# Talking to a Helical Face: Side-Chain Swaps in a Minibinder for a DUF1045 Protein

Our target is a DUF1045 domain-containing protein from Vogesella, and the binder is an 89-residue minibinder.

Target sequence: MRYAVYYAPAPRSALWRAGSEWLGWDAARGVTLLPPALPGGLLARLAPLTRRAAHYGWHATLKAPFRLADGVDEATLLQQVAALATTCTPFSLPLHIGTLRDATVLRVAGDTAAIDALAERCVRQLLPLGAPAPDRPGLSPREVELHAAWGYPYVLDQFCFHLTLAQRSREPALQAAIERAAITHFDRVLQADVAALSVFVETRPDEPMRLLAECGFDGSLTRHLR

Starting binder sequence: DDDEFSDEDLEYMIEILEVLVSSRGGSGSGSGVLTPAQREALRKISKKDPANAWFWRKLAERLRNLSPEARREALEELKELLKERRRKR

Computed backbone of the complex, before any changes:
Amino acid sequence: MRYAVYYAPAPRSALWRAGSEWLGWDAARGVTLLPPALPGGLLARLAPLTRRAAHYGWHATLKAPFRLADGVDEATLLQQVAALATTCTPFSLPLHIGTLRDATVLRVAGDTAAIDALAERCVRQLLPLGAPAPDRPGLSPREVELHAAWGYPYVLDQFCFHLTLAQRSREPALQAAIERAAITHFDRVLQADVAALSVFVETRPDEPMRLLAECGFDGSLTRHLR
Amino acid sequence: DDDEFSDEDLEYMIEILEVLVSSRGGSGSGSGVLTPAQREALRKISKKDPANAWFWRKLAERLRNLSPEARREALEELKELLKERRRKR
Repeated sequence: MRYAVYYAPAPRSALWRAGSEWLGWDAARGVTLLPPALPGGLLARLAPLTRRAAHYGWHATLKAPFRLADGVDEATLLQQVAALATTCTPFSLPLHIGTLRDATVLRVAGDTAAIDALAERCVRQLLPLGAPAPDRPGLSPREVELHAAWGYPYVLDQFCFHLTLAQRSREPALQAAIERAAITHFDRVLQADVAALSVFVETRPDEPMRLLAECGFDGSLTRHLR
Repeated sequence: DDDEFSDEDLEYMIEILEVLVSSRGGSGSGSGVLTPAQREALRKISKKDPANAWFWRKLAERLRNLSPEARREALEELKELLKERRRKR
């Protein structure tokens, strides 16, 4: 069983709906969604590329999936995330479609200072809640250092805020078609309103993650699972 | 980063679509209801990749909601894509 701390758009927001439709999975409701309006067979070529993103649900990582440390329960996790959330001030991030490593993503269009700072606070303050992370192959020396210290390589100066749409295609024409489809699908919803920390849970590694709770910056706590 | 969309993933998609094309638009009878044999075929496909079986089952559900024409078009496009990949090695 693993937990994660994500940015997730509010479940009733247009950005949550659009991203969940794109992935085919609503992690808040635990339901499959109808396909987006796409040209002909594009869905069939896109859908396998969404497989890994759909497992995690529509999100941007702030603290990557972890097992709870010995003596830490779910109630303690939620109390600590809620306490962190109440120290935060809401902000908005304009987004655009782009790429990051081997993924097609939404990423920040403009200043990232506020979200970089929030992600750093999540990693630093919530570190004691997690058990040691397993080793990861194929990391750069800086990534190995960060993974050893923080349990995940893409933190601090390696952090880049993004919401994953799909694994990147190595076929340029398919990749271009996917990017055009994403531009149309996310039209007028390319803004992340950051006003809560979302806790997701993976009960089993062969099942998709679910939204467990939203910890609002206003002090609210909304539970989606019992 | 390590898991690329594979020829195996394309083959799974083709198998799913072949089952769905025969159930919703391939026969001309017009029934949208899957036969027991078609349900078993979809179940077998999802079990070939047990770590992702939930995903393949959910994907089959999404593809059932396409029009019969859209499903046939998708099937033909994937078959052509697989042929192109095999030519490129």

Everything you hear about structure or binding is computed: a model predicts each interface and judges the binding change from it, and nothing here is measured.

## 1. Asp3Pro with Lys58Arg

The first round makes two swaps in the binder: Asp3Pro in the loop at its start, and Lys58Arg in its third helix. The pair ranks higher than the starting design, so both are carried forward in the new running best.

At position 3, Asp rests against the target's Arg52, while Pro makes only slight contact with Gln167 and Arg170. At position 58, Lys lies against the target's Thr32. Arg keeps that contact, adds a hydrogen bond to Thr32 and reaches Trp25. The larger Arg side chain probably helps by covering more of this patch, though the two swaps are not separated. One blemish is that the binder's Glu4 now sits near the target's Glu171, a like charge.

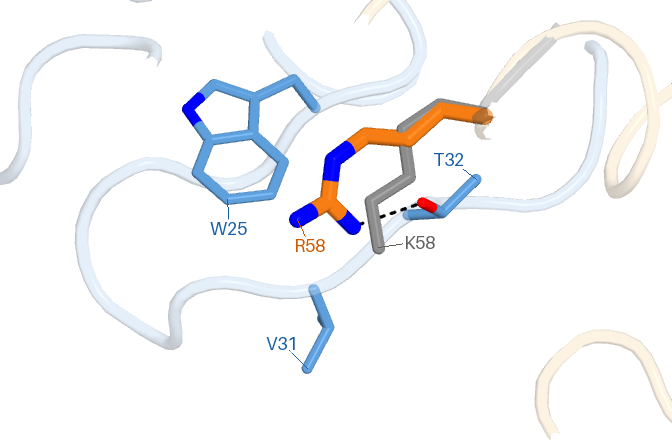
Lys58Arg in close-up, with the old side chain in gray, the new one in orange and the target's Trp25, Val31 and Thr32 in blue. Only one of the repeated predictions is pictured each time, with dashes for its possible hydrogen bonds; the text goes by what most predictions agree on, which may be fewer bonds.

## 2. Pro3His with Leu59Arg

Next come Pro3His in the opening loop and Leu59Arg in helix 3. The modelled interface deteriorates badly, and the running best stays as it is.

Before the swap, Leu59 sits against the target's Ala47, one small nonpolar side chain against another. Afterwards the model settles on no reliable placement for either new residue, so there are no new contacts to interpret. A plausible reading is that a long, charged Arg is a poor replacement for Leu beside Ala47. His3 arrives in the same round, however, so the blame can't be fixed on one swap.

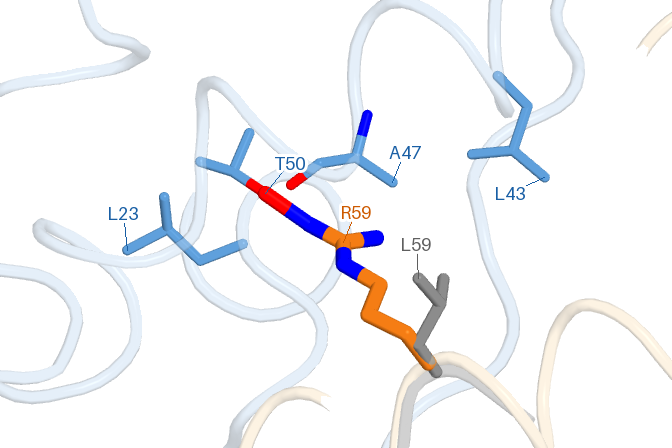
Leu59Arg in close-up, with the target's Leu23, Leu43, Ala47 and Thr50.

## 3. Glu4Lys with Glu77His

This round pairs Glu4Lys in the opening loop with Glu77His in helix 4. It comes out behind in the prediction, and neither swap is kept.

Lys4 looks good on paper. The like-charge approach to the target's Glu171 is gone, and Lys4 now lies along Gln167, with its backbone hydrogen-bonded to that residue. At position 77, Glu forms a salt bridge with the target's Arg45; His still touches Arg45 and hydrogen-bonds to it, but the salt bridge is lost. Elsewhere, the binder's Phe5 loses Arg45 and its Leu66 loses Leu43. Giving up a negative charge beside Arg45 may be part of the cost.

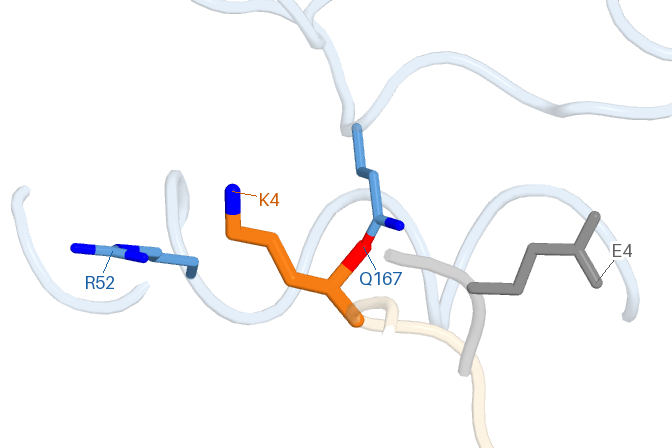
Glu4Lys in close-up, the old binder laid onto the new pose, with the target's Arg52 and Gln167.

## 4. Pro3Asp with Glu77Trp

Here Pro3Asp restores the original loop residue, and Glu77Trp puts a large aromatic in helix 4. The design ranks lower than the running best, which keeps Pro3 and Glu77.

Asp3 has only faint contact with the target's Leu49, Gln167 and Arg168, much as Pro3 has with its own neighbors. Trp77 lies against Arg45 but cannot form the salt bridge that Glu77 makes. As with His77, the negative charge facing Arg45 has gone, which may matter more than the added bulk. With both positions changed, that remains a suggestion.

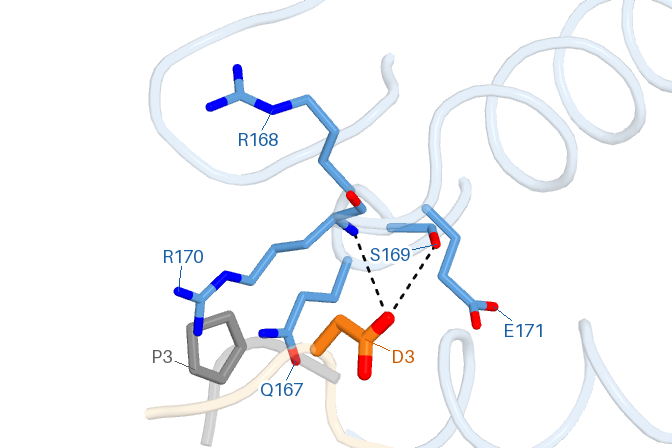
Pro3Asp in close-up, with the target's Gln167, Arg168, Ser169, Arg170 and Glu171.

## 5. Glu4Ser with Ala51Tyr

Two loop positions change: Glu4Ser near the start of the binder, and Ala51Tyr just ahead of helix 3. The prediction comes out level with the running best, and the swaps are not adopted.

Ser4 removes the like charge near Glu171 and leaves light contact with the target's Leu49, Gln167, Arg168 and Arg170. Tyr51 is busier. Where Ala only grazes Asp206, Tyr settles against Pro205 and Asp206, and its side chain hydrogen-bonds to the backbone of Pro205. Phe5 loses its contact with Arg45. The contacts don't tell us why the visible gain at Tyr51 brings no predicted benefit.

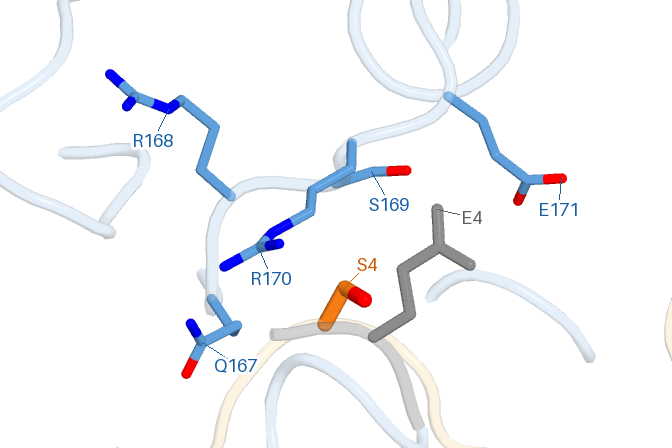
Glu4Ser in close-up, with the target's Gln167, Arg168, Ser169, Arg170 and Glu171.

## 6. Met13Arg with Ala74Val

The swaps are Met13Arg in helix 1 and Ala74Val in helix 4. Together they come out behind in the prediction, so Met13 and Ala74 remain.

Met13 nestles against the target's Ala44 and Pro48. Arg13 finds no lasting partner there, which fits the idea that a nonpolar side chain suits this nonpolar spot better than a charged one. Val74 still grazes Ala44 but no longer Gly41. The whole binder also shifts in this model: Phe55 gains Thr50 and Ala54, while Phe5 loses Arg45. With so much moving, the result can't be pinned on Met13 alone.

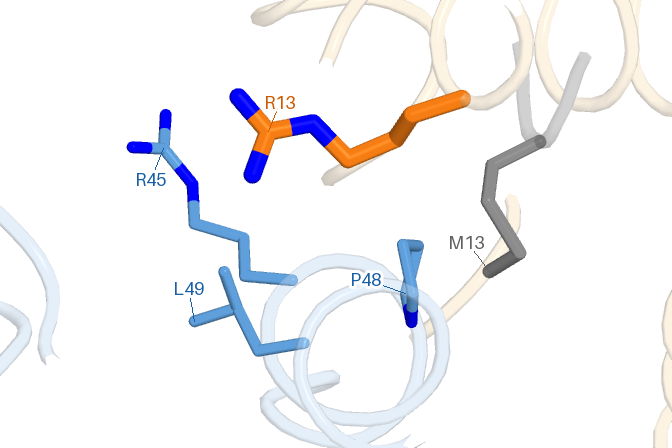
Met13Arg in close-up, the old binder laid onto the new pose, with the target's Arg45, Pro48 and Leu49.

## 7. Trp54Val with Phe55Lys

Two neighboring aromatics at the start of helix 3 change at once: Trp54Val and Phe55Lys. The modelled interface deteriorates sharply, and the running best keeps both aromatics.

In that running best, Trp54 lies against the target's Ala54, His55 and Pro208, while Phe55 covers Pro48 and Arg51. After the swaps, neither new side chain has a trustworthy position. Losing two broad aromatic surfaces together is a reasonable explanation, but this round can't say which loss weighs more.

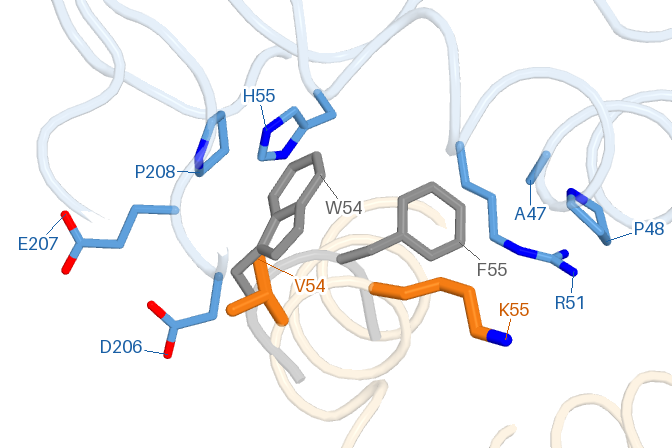
Trp54Val and Phe55Lys in close-up, with the target's Ala47, Pro48, Arg51, His55, Asp206, Glu207 and Pro208.

## 8. Pro50Ser with Leu81Ala

This round takes Pro50Ser in the loop before helix 3 and Leu81Ala in helix 4. It ranks about equal to the running best, which is left unchanged.

Pro50 only brushes the target's Asp206, and Ser50 has no steady contact. Leu81 is just as marginal beside Arg45, and Ala81 stays marginal. Nearby, Ala74 gains Gly40 and Glu77 gains Gly41, while Phe5 loses Arg45. The flat outcome makes sense if neither original side chain contributes much.

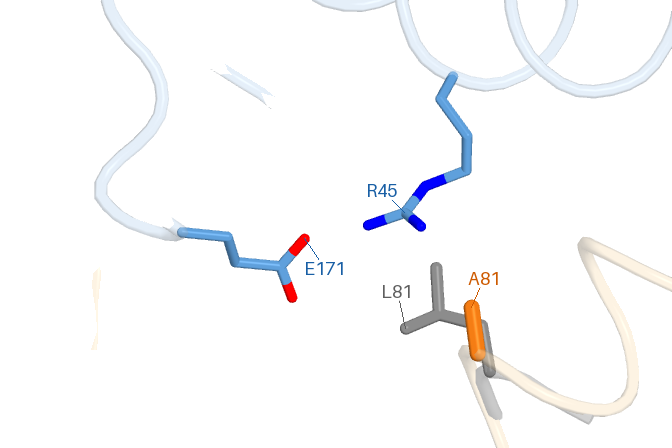
Leu81Ala in close-up, with the target's Arg45 and Glu171.

## 9. Trp54Phe with Glu61Phe

Now helix 3 receives two Phe residues: Trp54Phe and Glu61Phe. The modelled interface improves, and both swaps go into the new running best.

Phe54 gives up Ala54 and His55 but keeps Pro208 and gains Glu207. At position 61, a hydrogen bond from Glu to the target's Thr32 gives way to Phe lying over Thr32 and Leu34. A nonpolar ring is a natural companion for Leu34, so this exchange may well help. Around it, Arg58 reaches Gly24 but leaves Trp25, and the side chain of Arg62 hydrogen-bonds to the backbone of Leu33. Phe5 loses contacts with Arg45 and Leu49, so the improvement is not uniform.

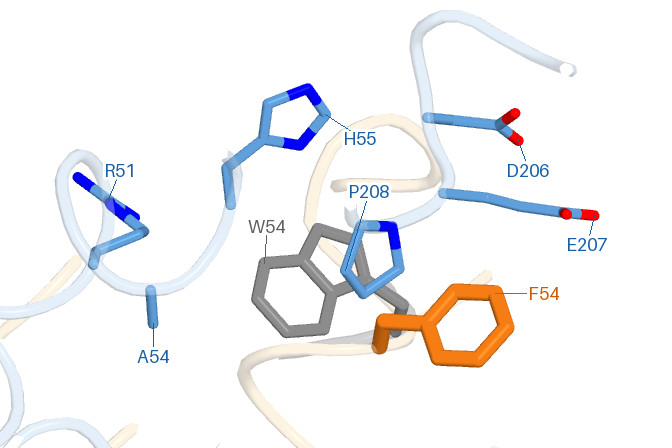
Trp54Phe in close-up, with the target's Arg51, Ala54, His55, Asp206, Glu207 and Pro208.

## 10. Asn65Ser with Ala70Asp

The swaps are Asn65Ser at the end of helix 3 and Ala70Asp in helix 4. The prediction barely moves, and neither is carried forward.

Asn65 touches the target's Leu34 and Pro35; the smaller Ser keeps only Pro35. Asp70 makes firmer contact with Gly40 and Gly41 than Ala does. A small loss and a small gain may simply offset each other.

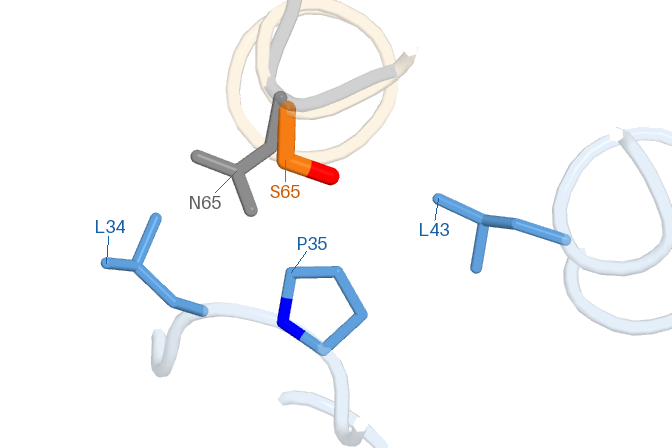
Asn65Ser in close-up, with the target's Leu34, Pro35 and Leu43.

## 11. Asp2Lys with Glu77Asp

Asp2Lys alters the opening loop, while Glu77Asp shortens an acid in helix 4. The design ranks alongside the running best without passing it, so the original residues stay.

Lys2 makes only a passing contact with the target's Arg170, where Asp2 has no steady partner. Asp77 loses both the contact and the salt bridge with Arg45, and Met13 loses Ala44. Asp still carries a negative charge in this region, which may be why it fares better than His or Trp. The modelled salt bridge itself, then, doesn't look essential.

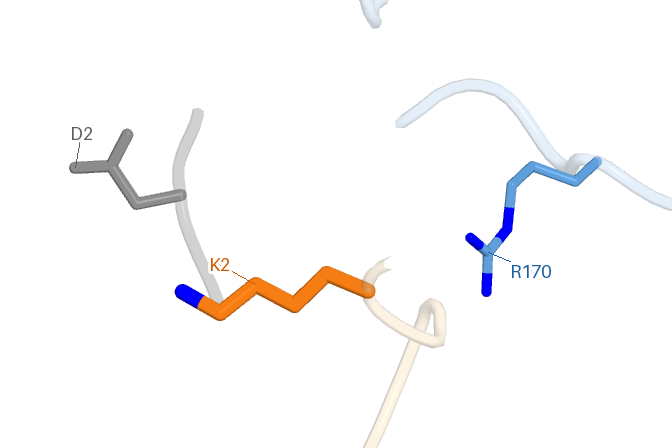
Asp2Lys in close-up, the old binder laid onto the new pose, with the target's Arg170.

## 12. Pro3Ala with Arg58Phe

This round combines Pro3Ala in the opening loop with Arg58Phe in helix 3. It falls far behind in the prediction, and Pro3 and Arg58 are retained.

Ala3 gains a hydrogen bond from its backbone to the target's Gln167. Phe58 stays against Gly24 and Thr32 and even adds Ala54. Local contact therefore doesn't account for so large a drop. Losing the positive charge at position 58 may hurt, and there is damage elsewhere: Met13 loses Ala44, Asn52 loses Arg51, and Arg62 loses its hydrogen bond to Leu33's backbone.

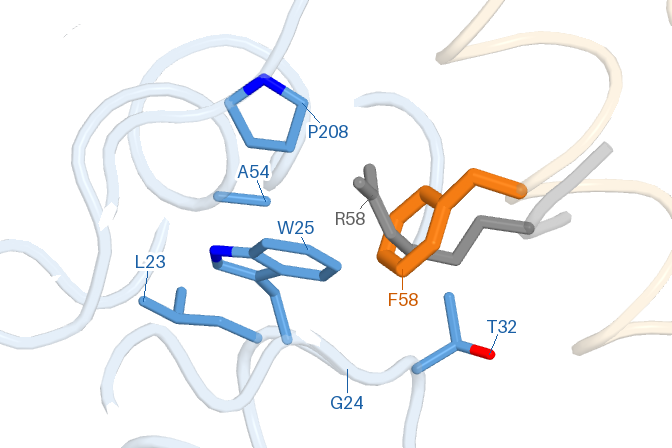
Arg58Phe in close-up, with the target's Leu23, Gly24, Trp25, Thr32, Ala54 and Pro208.

## 13. Asp9Tyr with Glu77Asp

Asp9Tyr in helix 1 joins Glu77Asp in helix 4. The outcome is a near tie, and the running best does not change.

Asp9 forms a salt bridge with the target's Arg51; Tyr9 merely grazes that residue. Asn52 picks up a hydrogen bond to Arg51, which may soften the loss. Asp77 again has no steady contact with Arg45. Arg62 loses its hydrogen bond to Leu33's backbone, and Asn65 loses Pro35.

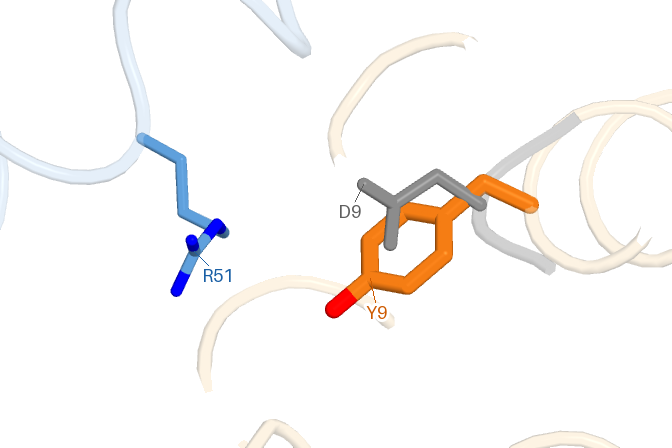
Asp9Tyr in close-up, with the target's Arg51.

## 14. Asn65Gln with Ala70Phe

Here the swaps are Asn65Gln at the end of helix 3 and Ala70Phe in helix 4. The modelled interface holds level, and neither swap is adopted.

Gln65 keeps Asn's contacts with the target's Leu34 and Pro35, as one might expect from a slightly longer side chain of the same polar kind. Phe70 lies more firmly against Gly40 and Gly41 than Ala70 does, and Glu4 gains a salt bridge with Arg52. The contacts don't explain why these additions bring no predicted advantage.

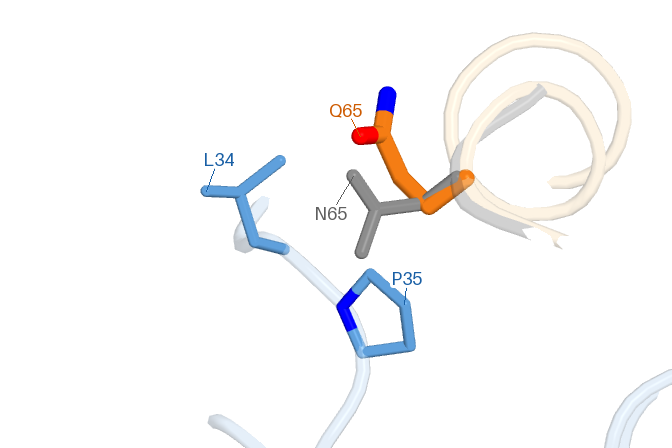
Asn65Gln in close-up, with the target's Leu34 and Pro35.

## 15. Ala74Ser with Lys79Arg

Both swaps are in helix 4: Ala74Ser and Lys79Arg. The pair comes out ahead in the prediction and is carried forward in the new running best.

Ser74 has the same light contact with the target's Gly41 and Ala44 as Ala74. Position 79 has no steady target contact before or after, and Arg preserves Lys's positive charge. Nothing in these contacts explains the improvement, so it offers no clear chemical rule.

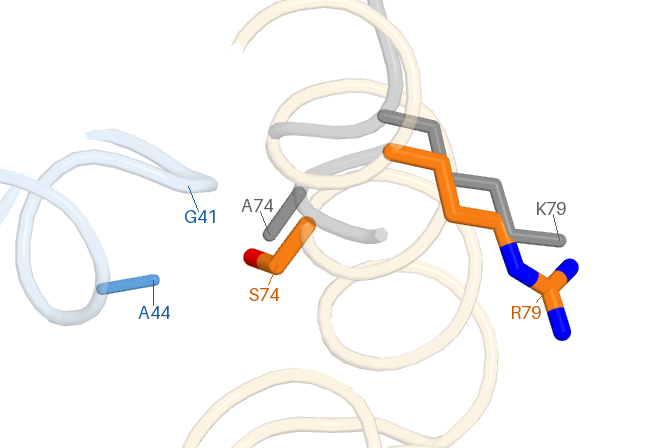
Ala74Ser and Lys79Arg in close-up, with the target's Gly41 and Ala44.

## 16. Phe5Gln with Phe61Val

This round swaps Phe5Gln in the opening loop and Phe61Val in helix 3. The design ranks lower, and both Phe residues stay.

Phe5 sits against the target's Pro48. Gln5 instead touches Leu49 and hydrogen-bonds through its side chain to Arg45, including that residue's backbone. Val61 keeps Thr32 but loses Leu34, consistent with a smaller side chain covering less surface. Leu59 gains Ala47, while Phe55 loses it. New polar bonds at position 5 don't rescue the pair, though the separate effects are unknown.

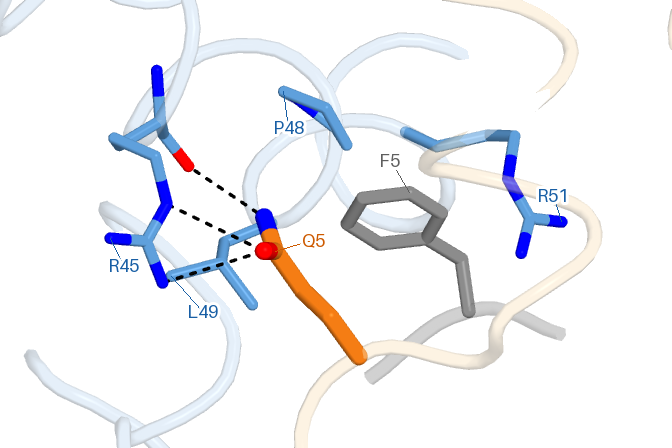
Phe5Gln in close-up, with the target's Arg45, Pro48, Leu49 and Arg51.

## 17. Glu4Lys with Leu81Ile

Glu4Lys returns in the opening loop, this time with Leu81Ile in helix 4. The prediction shows no real change, and the running best keeps Glu4 and Leu81.

Glu4 now rests against the target's Leu49. Lys4 trades that for Gln167 and a salt bridge with Asp102, a sensible pairing of opposite charges. Ile81 makes firmer contact with Arg45 than Leu81 does. Why these gains leave the ranking flat isn't clear from the contacts.

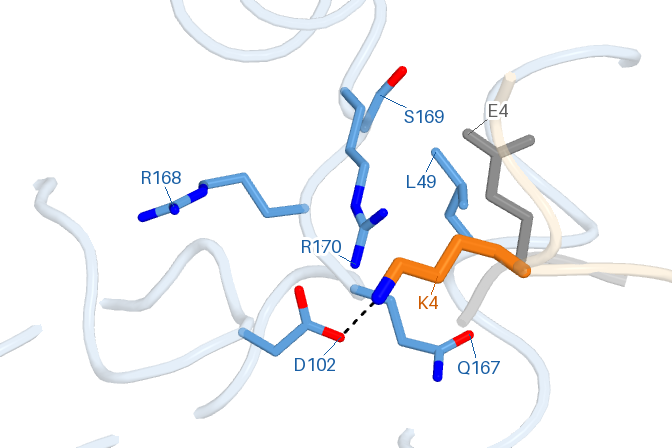
Glu4Lys in close-up, with the target's Leu49, Asp102, Gln167, Arg168, Ser169 and Arg170.

## 18. Glu4Thr with Phe54Ile

The swaps are Glu4Thr in the opening loop and Phe54Ile in helix 3. They come out behind in the prediction, and neither is kept.

Thr4 has only light contact with the target's Leu49, Gln167 and Arg170. Ile54 holds on to Glu207 and Pro208 but loses Trp25, perhaps because it lacks Phe's aromatic surface. Nearby, Arg58 exchanges Gly24 for Trp25, and Arg62 loses Pro35 and its hydrogen bond to Leu33's backbone. The joint change leaves the individual costs uncertain.

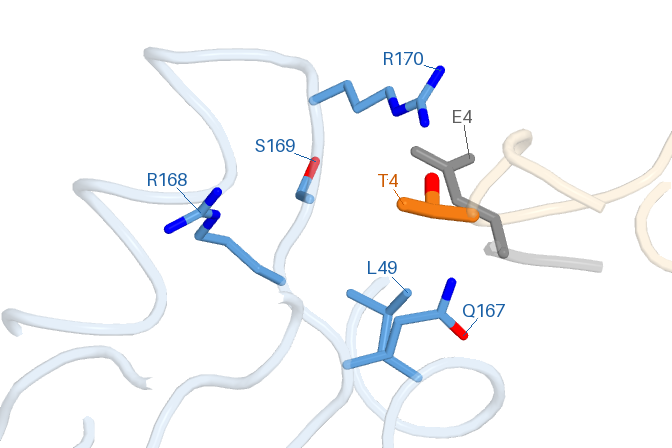
Glu4Thr in close-up, with the target's Leu49, Gln167, Arg168, Ser169 and Arg170.

## The overall best

The overall best is the running best set in round 15, carrying Pro3, Phe54, Arg58, Phe61, Ser74 and Arg79. It ranks far higher than the starting design in the prediction.

Final binder sequence: DDPEFSDEDLEYMIEILEVLVSSRGGSGSGSGVLTPAQREALRKISKKDPANAFFWRRLAFRLRNLSPEARRESLEELRELLKERRRKR

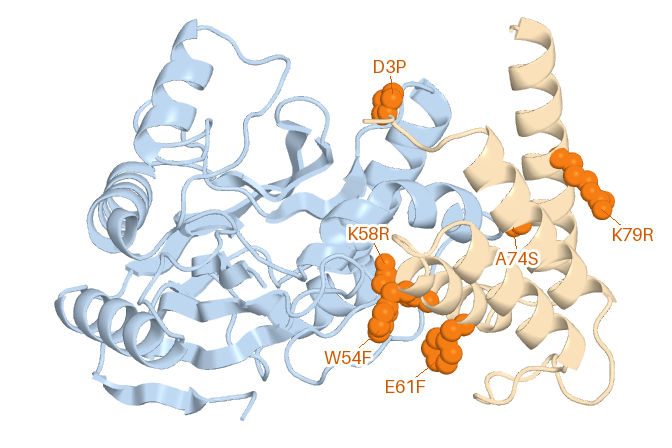
The whole final complex, with the target in pale blue, the binder in pale orange and the side chains that differ from the start as orange spheres.

## What this target wants from a binder

The predictions favor a helix 3 that brings aromatic and nonpolar side chains to the target. Position 54 favors an aromatic: Phe belongs to an improved pair, while Val and Ile appear in losing ones. Phe55 covers Ala47, Pro48 and Arg51, and Phe61 covers Thr32 and Leu34; keep both. Leu59 is best left nonpolar. At 58, favor Arg and avoid Phe, though every test there came with a partner swap.

On helix 1, Met13 suits Ala44 and Pro48 better than Arg appears to. In the opening loop, keep Phe5 near Pro48, while position 4 tolerates several side chains. Around Arg45, an acid at 77 is the safer choice: Asp holds level, whereas His and Trp accompany losses. Asp9 pairs with Arg51, but its swap to Tyr costs little in the prediction.

Position 65 accepts small polar changes, and extra contact from position 70 brings no predicted gain. Ser74 and Arg79 are worth keeping together, with their benefit unexplained. Above all, a new hydrogen bond or salt bridge is not enough by itself; the predictions favor preserving the nonpolar contacts around it.